# A nanobody against a bacterial STAS domain

The nanobody covered a patch near the C-terminal end of a bacterial STAS domain-containing protein, made up of a short strand and the helices and loops around it. All structures here were computed, as was every verdict on whether a mutation strengthened, weakened or preserved binding; nothing was measured.

Target sequence: MNKPVECHIRVDPPWLMINPVGYFAEALGKKLTESVKAVNLQGLKYVIFDFSEAPVVNSNGLAALIDICENLQDTHHLEIGFCKMSNLVLEAFQIAGMNQVGTLFATVEEAKAYFGS

Starting nanobody: DVQLVESGGGSVQAGGSLRLSCAASGRRRKWYAMAWFRQAPGKEREFVVAIKRPGSSTSYADSVKGRFTISVDNAKDTVYLQMNSLKPEDTAVYYCAAQFDGVYDDDDYDYWGLGTQVTVSS

Residues are numbered sequentially along each chain, without an antibody numbering scheme. Mutations always refer to the binder, and each round was built on and compared with the working design, the best one up to that point.

## The margins of CDR1 and CDR3

Round 1 made R27K in CDR1, where the arginine had no stable contact with the target. Following R27K, the complex showed essentially unchanged predicted binding. The lysine found no partner either, as might be expected for an exchange of positive side chains outside the interface. The starting nanobody remained the working design.

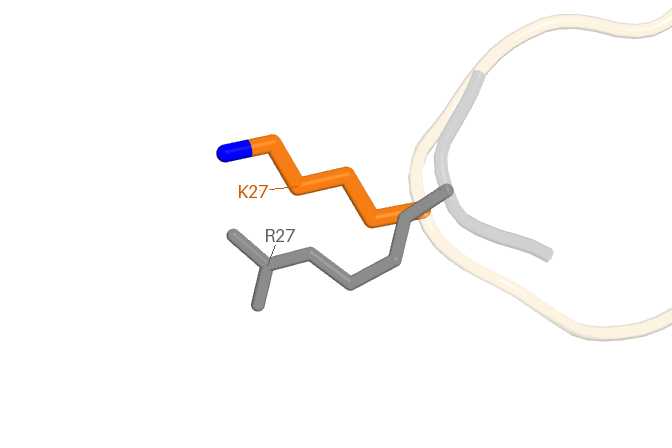
R27K, with the old side chain in gray and the new in orange; target residues, blue in these close-ups, are too distant to appear. Each close-up shows one of several predicted models, with close polar atoms joined by dashes; the description keeps to bonds found in a majority of the models.

Round 2 made D105E in CDR3, lengthening an acidic side chain that had no lasting hold on the target. With D105E, the binder was expected to bind more tightly, and the mutation entered the working design. The glutamate also stayed clear of the target, so direct contacts did not explain the gain.

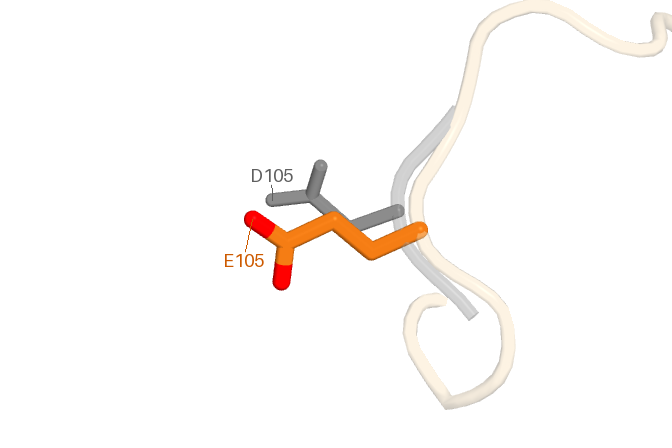
D105E, with no target residue near enough to draw.

## The CDR3 tip and the middle of CDR1

Round 3 combined G102Y and Y104E in CDR3. Binder G102 had formed a backbone-to-backbone hydrogen bond with L104 in the target's strand, while binder Y104 only grazed target Q94. The pair was predicted to give a far worse binder and was dropped. No reliable bound structure emerged. Glycine may allow a close backbone approach that tyrosine obstructs, but the new charge at position 104 could also have been responsible.

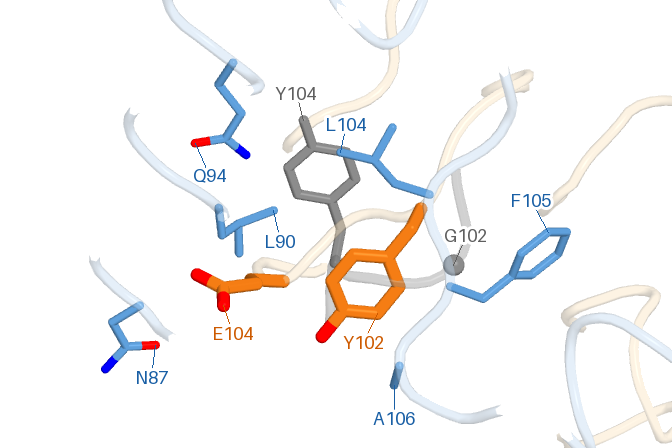
G102Y and Y104E near target N87, L90, Q94, L104, F105 and A106.

Round 4 paired Y32W in CDR1 with Y104E. Binder Y32 had rested against target F105 and Y114 and hydrogen-bonded to target E110; binder Y104 had just its slight contact with Q94. Following these mutations, predicted binding was severely impaired, and neither was kept. The binder could not be placed with confidence. Tryptophan may have been too large for the space beside the target's aromatic rings, although Y104E, shared with round 3, might account for both losses.

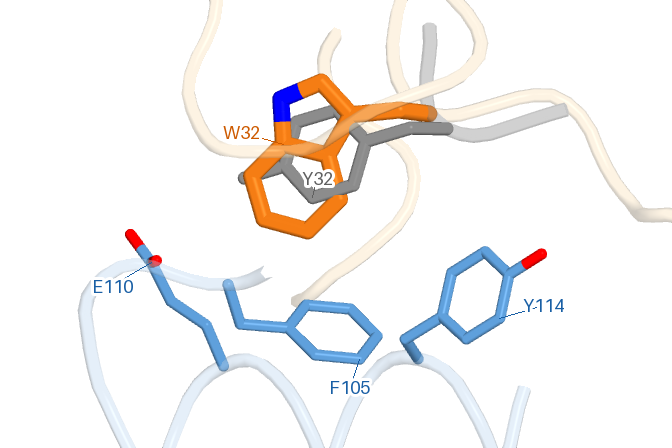
Y32W beside target F105, E110 and Y114.

Round 5 made R29S and Y104F. Binder R29, in CDR1, had hydrogen-bonded to the backbone of target N99 and G102 and to target T103, also lying against the latter two. Binder Y104 skimmed target Q94. With this pair, the binder was expected to bind less tightly, so the working design stood. Phenylalanine kept the faint Q94 contact, whereas serine made no persistent contact. Its short reach was the likelier cause, though it was not tested alone.

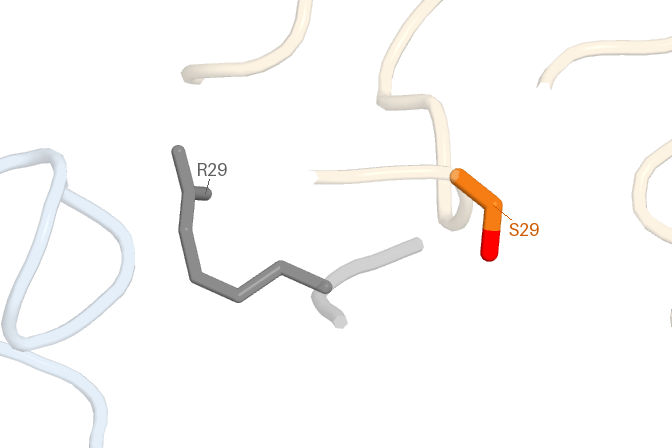
R29S, with the old binder overlaid on the new pose and no target residue within drawing range.

## The strand and the terminal helix

Round 6 combined P54A in CDR2 with D101Q in CDR3. Binder P54 had sat against A113 and Y114 on the target's terminal helix, and binder D101 had touched target L104 and hydrogen-bonded to its backbone. The model marked this as a much worse binder, and it was set aside. Alanine retained A113 but lost Y114. Glutamine kept the backbone hydrogen bond but now leaned on target N99 and T103, and binder Y32 lost its bond to target E110. The smaller residue at 54, the longer neutral one at 101, or both may have disturbed the fit.

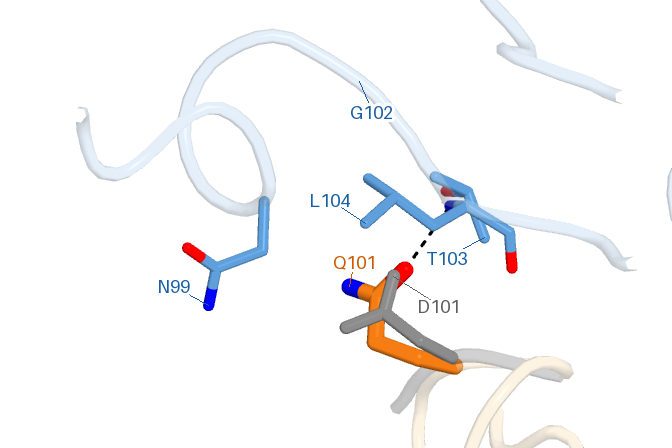
D101Q among target N99, G102, T103 and L104.

Round 7 made R27Q and R53N. In the working design's model, binder R27 now hydrogen-bonded to the backbone of target N99, and binder R53, in CDR2, lay against target Y114. Following the double mutation, computed binding was greatly impaired, and both changes were discarded. No dependable pose was found. Each mutation removed a positive charge, and asparagine may have been too short to cover the tyrosine ring as arginine had.

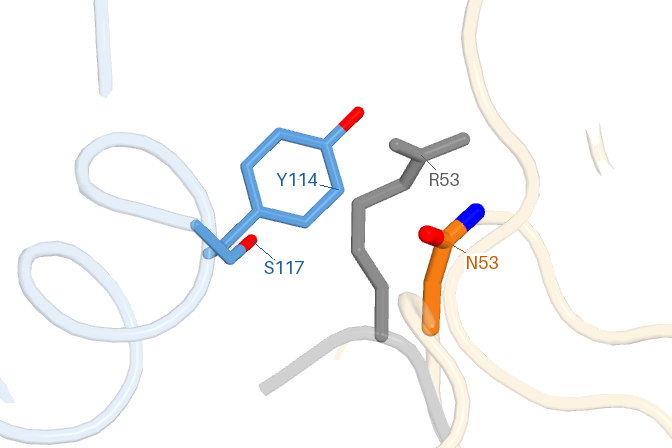
R53N near target Y114 and S117.

Round 8 made Y32F alone, removing the hydroxyl from a ring that touched target F105 and Y114 and hydrogen-bonded to target E110. With Y32F, the binder was expected to bind about as tightly, and the working design kept its tyrosine. Phenylalanine nestled against F105, E110 and Y114 without the hydrogen bond, suggesting that the ring supplied most of this position's value.

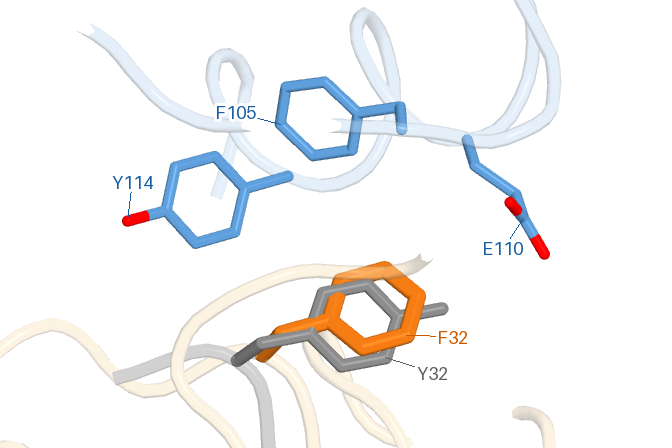
Y32F against target F105, E110 and Y114.

Round 9 made D101I and V103I. Binder D101 had bonded to the backbone of target L104, and binder V103 had occupied a hydrophobic patch formed by target L90, L104 and F105. This variant was predicted to be a far poorer binder and was not retained. Its position on the target was unresolved. Isoleucine cannot make aspartate's side-chain hydrogen bond, and an extra carbon at 103 may have crowded the patch; the two effects could not be separated.

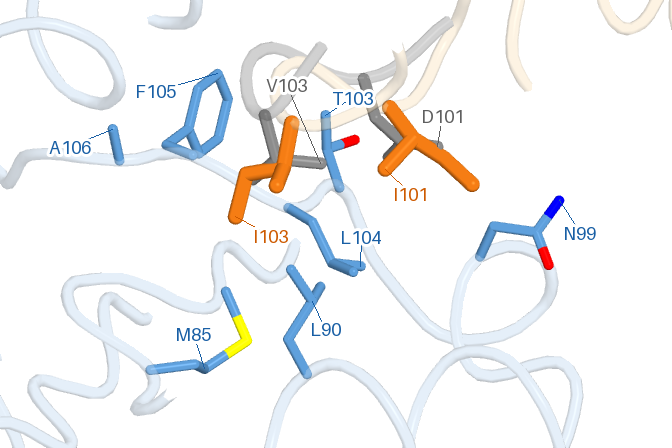
V103I and D101I near target M85, L90, N99, T103, L104, F105 and A106.

## The loop before the strand, and the contacts beyond it

Round 10 combined R29K with F100Y in CDR3. Binder R29 had hydrogen-bonded to target N99, G102 and T103, while binder F100 only brushed T103. Following these mutations, the complex showed improved predicted binding, and both joined the working design. Lysine preserved the bonds to the N99 and G102 backbone and still lay against T103, though without bonding to it. Tyrosine touched T103 as lightly as phenylalanine had. A long, positive side chain seemed to suit the backbone carbonyls here, but no new contact explained the gain or showed which mutation produced it.

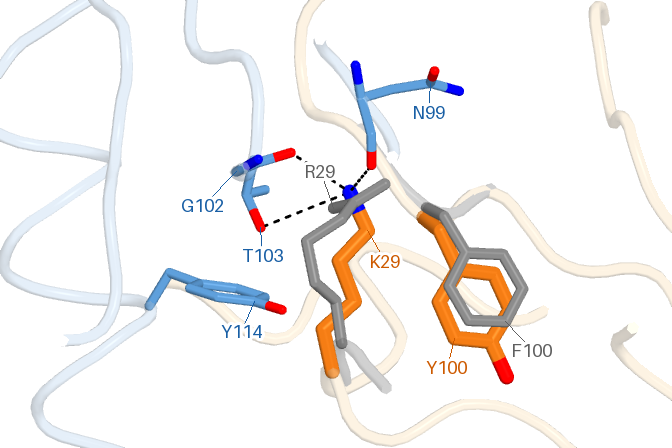
R29K and F100Y with target N99, G102, T103 and Y114.

Round 11 made P54K alone, replacing a proline that rested on target Y114. With P54K, the binder was expected to bind far less tightly, and the proline stayed. Modelling gave no trustworthy complex. Proline's compact ring probably both fitted against the helix and held CDR2 in shape, which neither lysine nor the alanine of round 6 would fully reproduce.

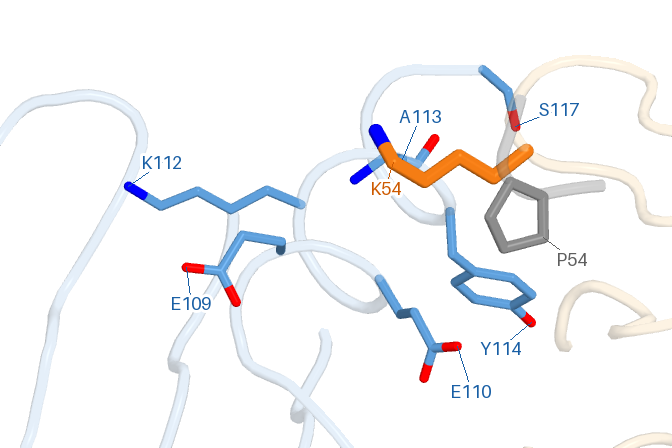
P54K, overlaid on the earlier design's pose, near target E109, E110, K112, A113, Y114 and S117.

Round 12 made K29R and D101N. Binder K29 had bonded to the backbone of target N99 and G102 and touched T103; binder D101 had bonded to the backbone of target L104. The prediction was a much worse binder, and the pair was rejected. No convincing pose remained. Arginine at 29 had been accommodated in earlier designs, so suspicion fell mainly on D101N. Asparagine is close to aspartate in size, hinting that the negative charge mattered.

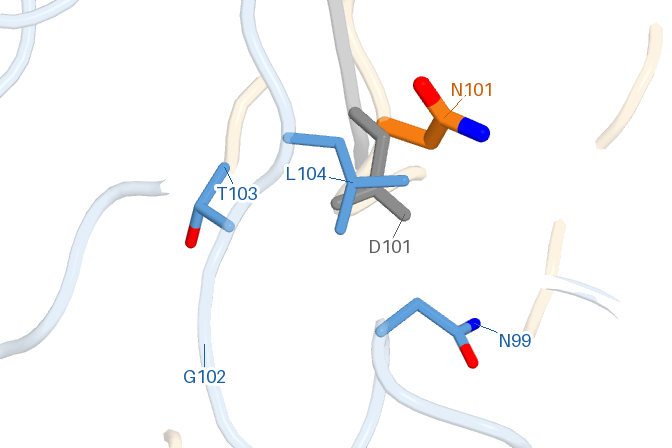
D101N near target N99, G102, T103 and L104.

Round 13 combined D101I and G102R, replacing neighbours that both hydrogen-bonded to the backbone of target L104. Following this pair, predicted binding fell sharply, and the working design was left unchanged. The binder had no well-defined placement. Losing the carboxylate and adding bulk at the glycine could each have upset the pairing with the strand, in keeping with earlier rounds at these positions.

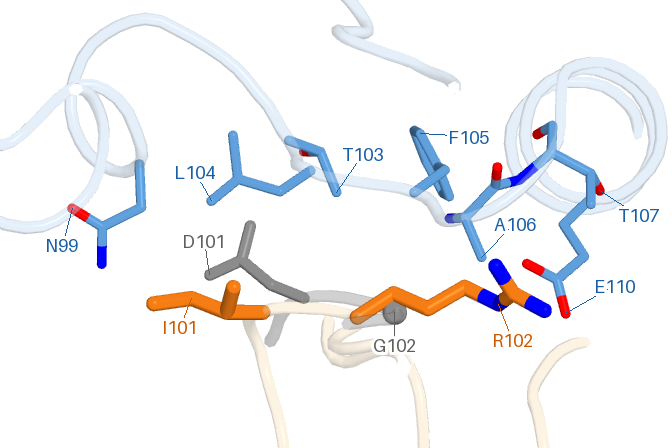
G102R and D101I, overlaid on the earlier design's pose, near target N99, T103, L104, F105, A106, T107 and E110.

Round 14 made R53P and Y104V. Binder R53 had lain against target Y114, and binder Y104 lightly touched target Q94 and N99. With these mutations, the binder was expected to bind much less tightly, and neither was carried forward. The bound arrangement was again uncertain. Proline removed a long side chain and may have distorted CDR2, while valine removed a ring that might have supported CDR3.

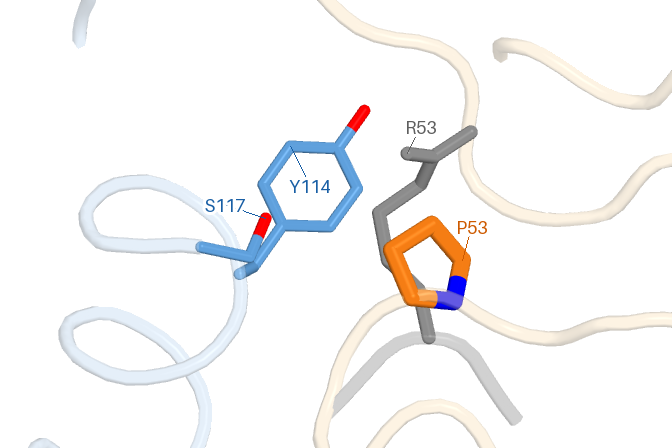
R53P near target Y114 and S117.

## CDR1 and its neighbouring loops

Round 15 paired R27K with S56A in CDR2. Binder R27 by then only skirted target N99 and Q100, and binder S56 had no regular contact with the target. The variant was predicted to be a better binder and became the working design. Neither new residue made a stable contact, leaving the gain unexplained. R27K had been neutral in round 1, which pointed toward S56A, but the background had since changed and S56A was never tried alone.

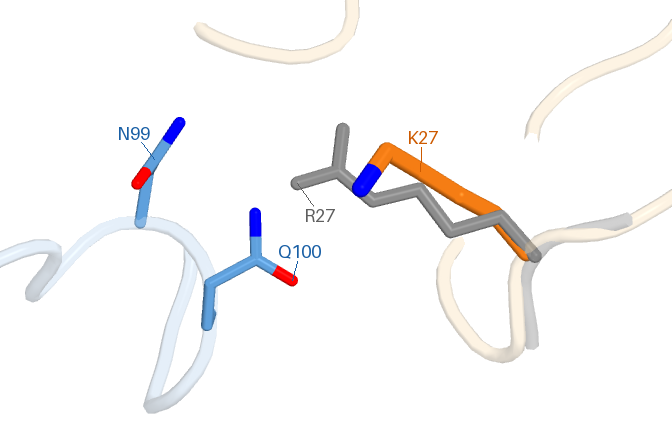
R27K near target N99 and Q100.

Round 16 made K29S and Y100K. Binder K29 had hydrogen-bonded to the backbone of target N99 and G102, and binder Y100 was in marginal contact with target T103. Following these mutations, modelled binding was strongly impaired, and they were not kept. Serine again lost hold of the target, while K100 only grazed T103. Binder R28 picked up hydrogen bonds to the target's N99 backbone and to T103, but binder K30 lost its backbone bond to target Y114. CDR1 may have shifted to fill the vacancy at the expense of its helix contact, although Y100K could also have contributed.

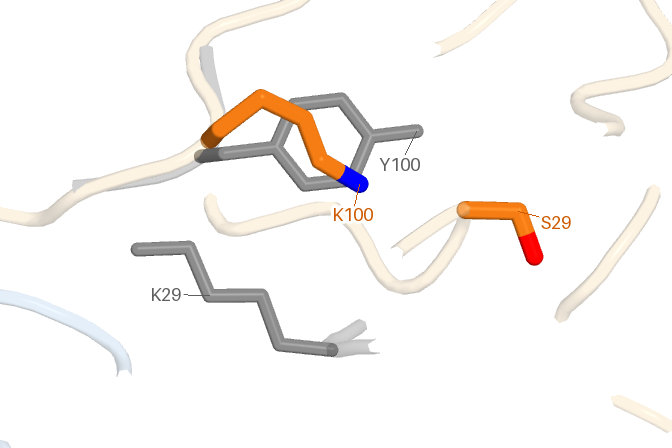
K29S and Y100K, with the old binder overlaid on the new pose and no target residue close enough to show.

## The whole interface

The best design came from round 15 and carried R27K, R29K, S56A, F100Y and D105E. It was predicted to bind far better than the starting nanobody, with moderate confidence in the modelled interface.

Final nanobody: DVQLVESGGGSVQAGGSLRLSCAASGKRKKWYAMAWFRQAPGKEREFVVAIKRPGASTSYADSVKGRFTISVDNAKDTVYLQMNSLKPEDTAVYYCAAQYDGVYEDDDYDYWGLGTQVTVSS

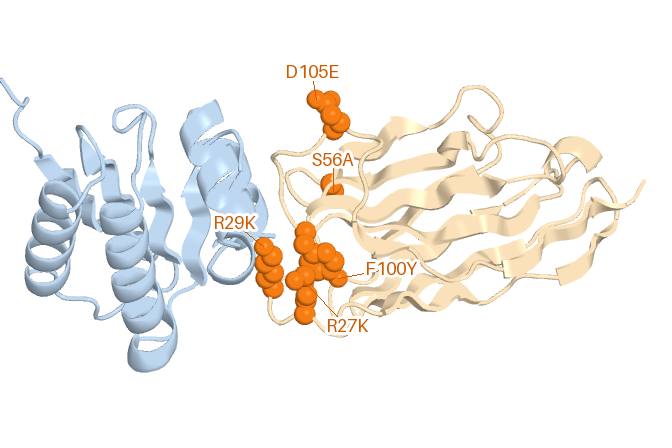
The final complex, with the target in pale blue, the binder in pale orange and side chains that differ from the start as orange spheres.

The predictions favored a binder that held both the target's strand and its terminal helix. At the strand, that meant aspartate at binder position 101 and glycine at 102 to hydrogen-bond with the target's L104 backbone, and a small hydrophobic valine at 103 against target L90, L104 and F105. A long, positive side chain at binder 29, lysine in the best design, reached the backbone of target N99 and G102. At the helix, target Y114 was surrounded by binder K30, a tyrosine or phenylalanine at 32, arginine at 53 and proline at 54.

The predictions argued most directly against lysine at binder 54. Serine at 29, tryptophan at 32, bulk at 102 and replacements at 53, 101, 103 or 104 appeared only in variants predicted to bind worse, but always alongside another mutation, so those warnings are less certain. The predicted gains came from conservative substitutions, mostly at the margins, that left the central contacts in place.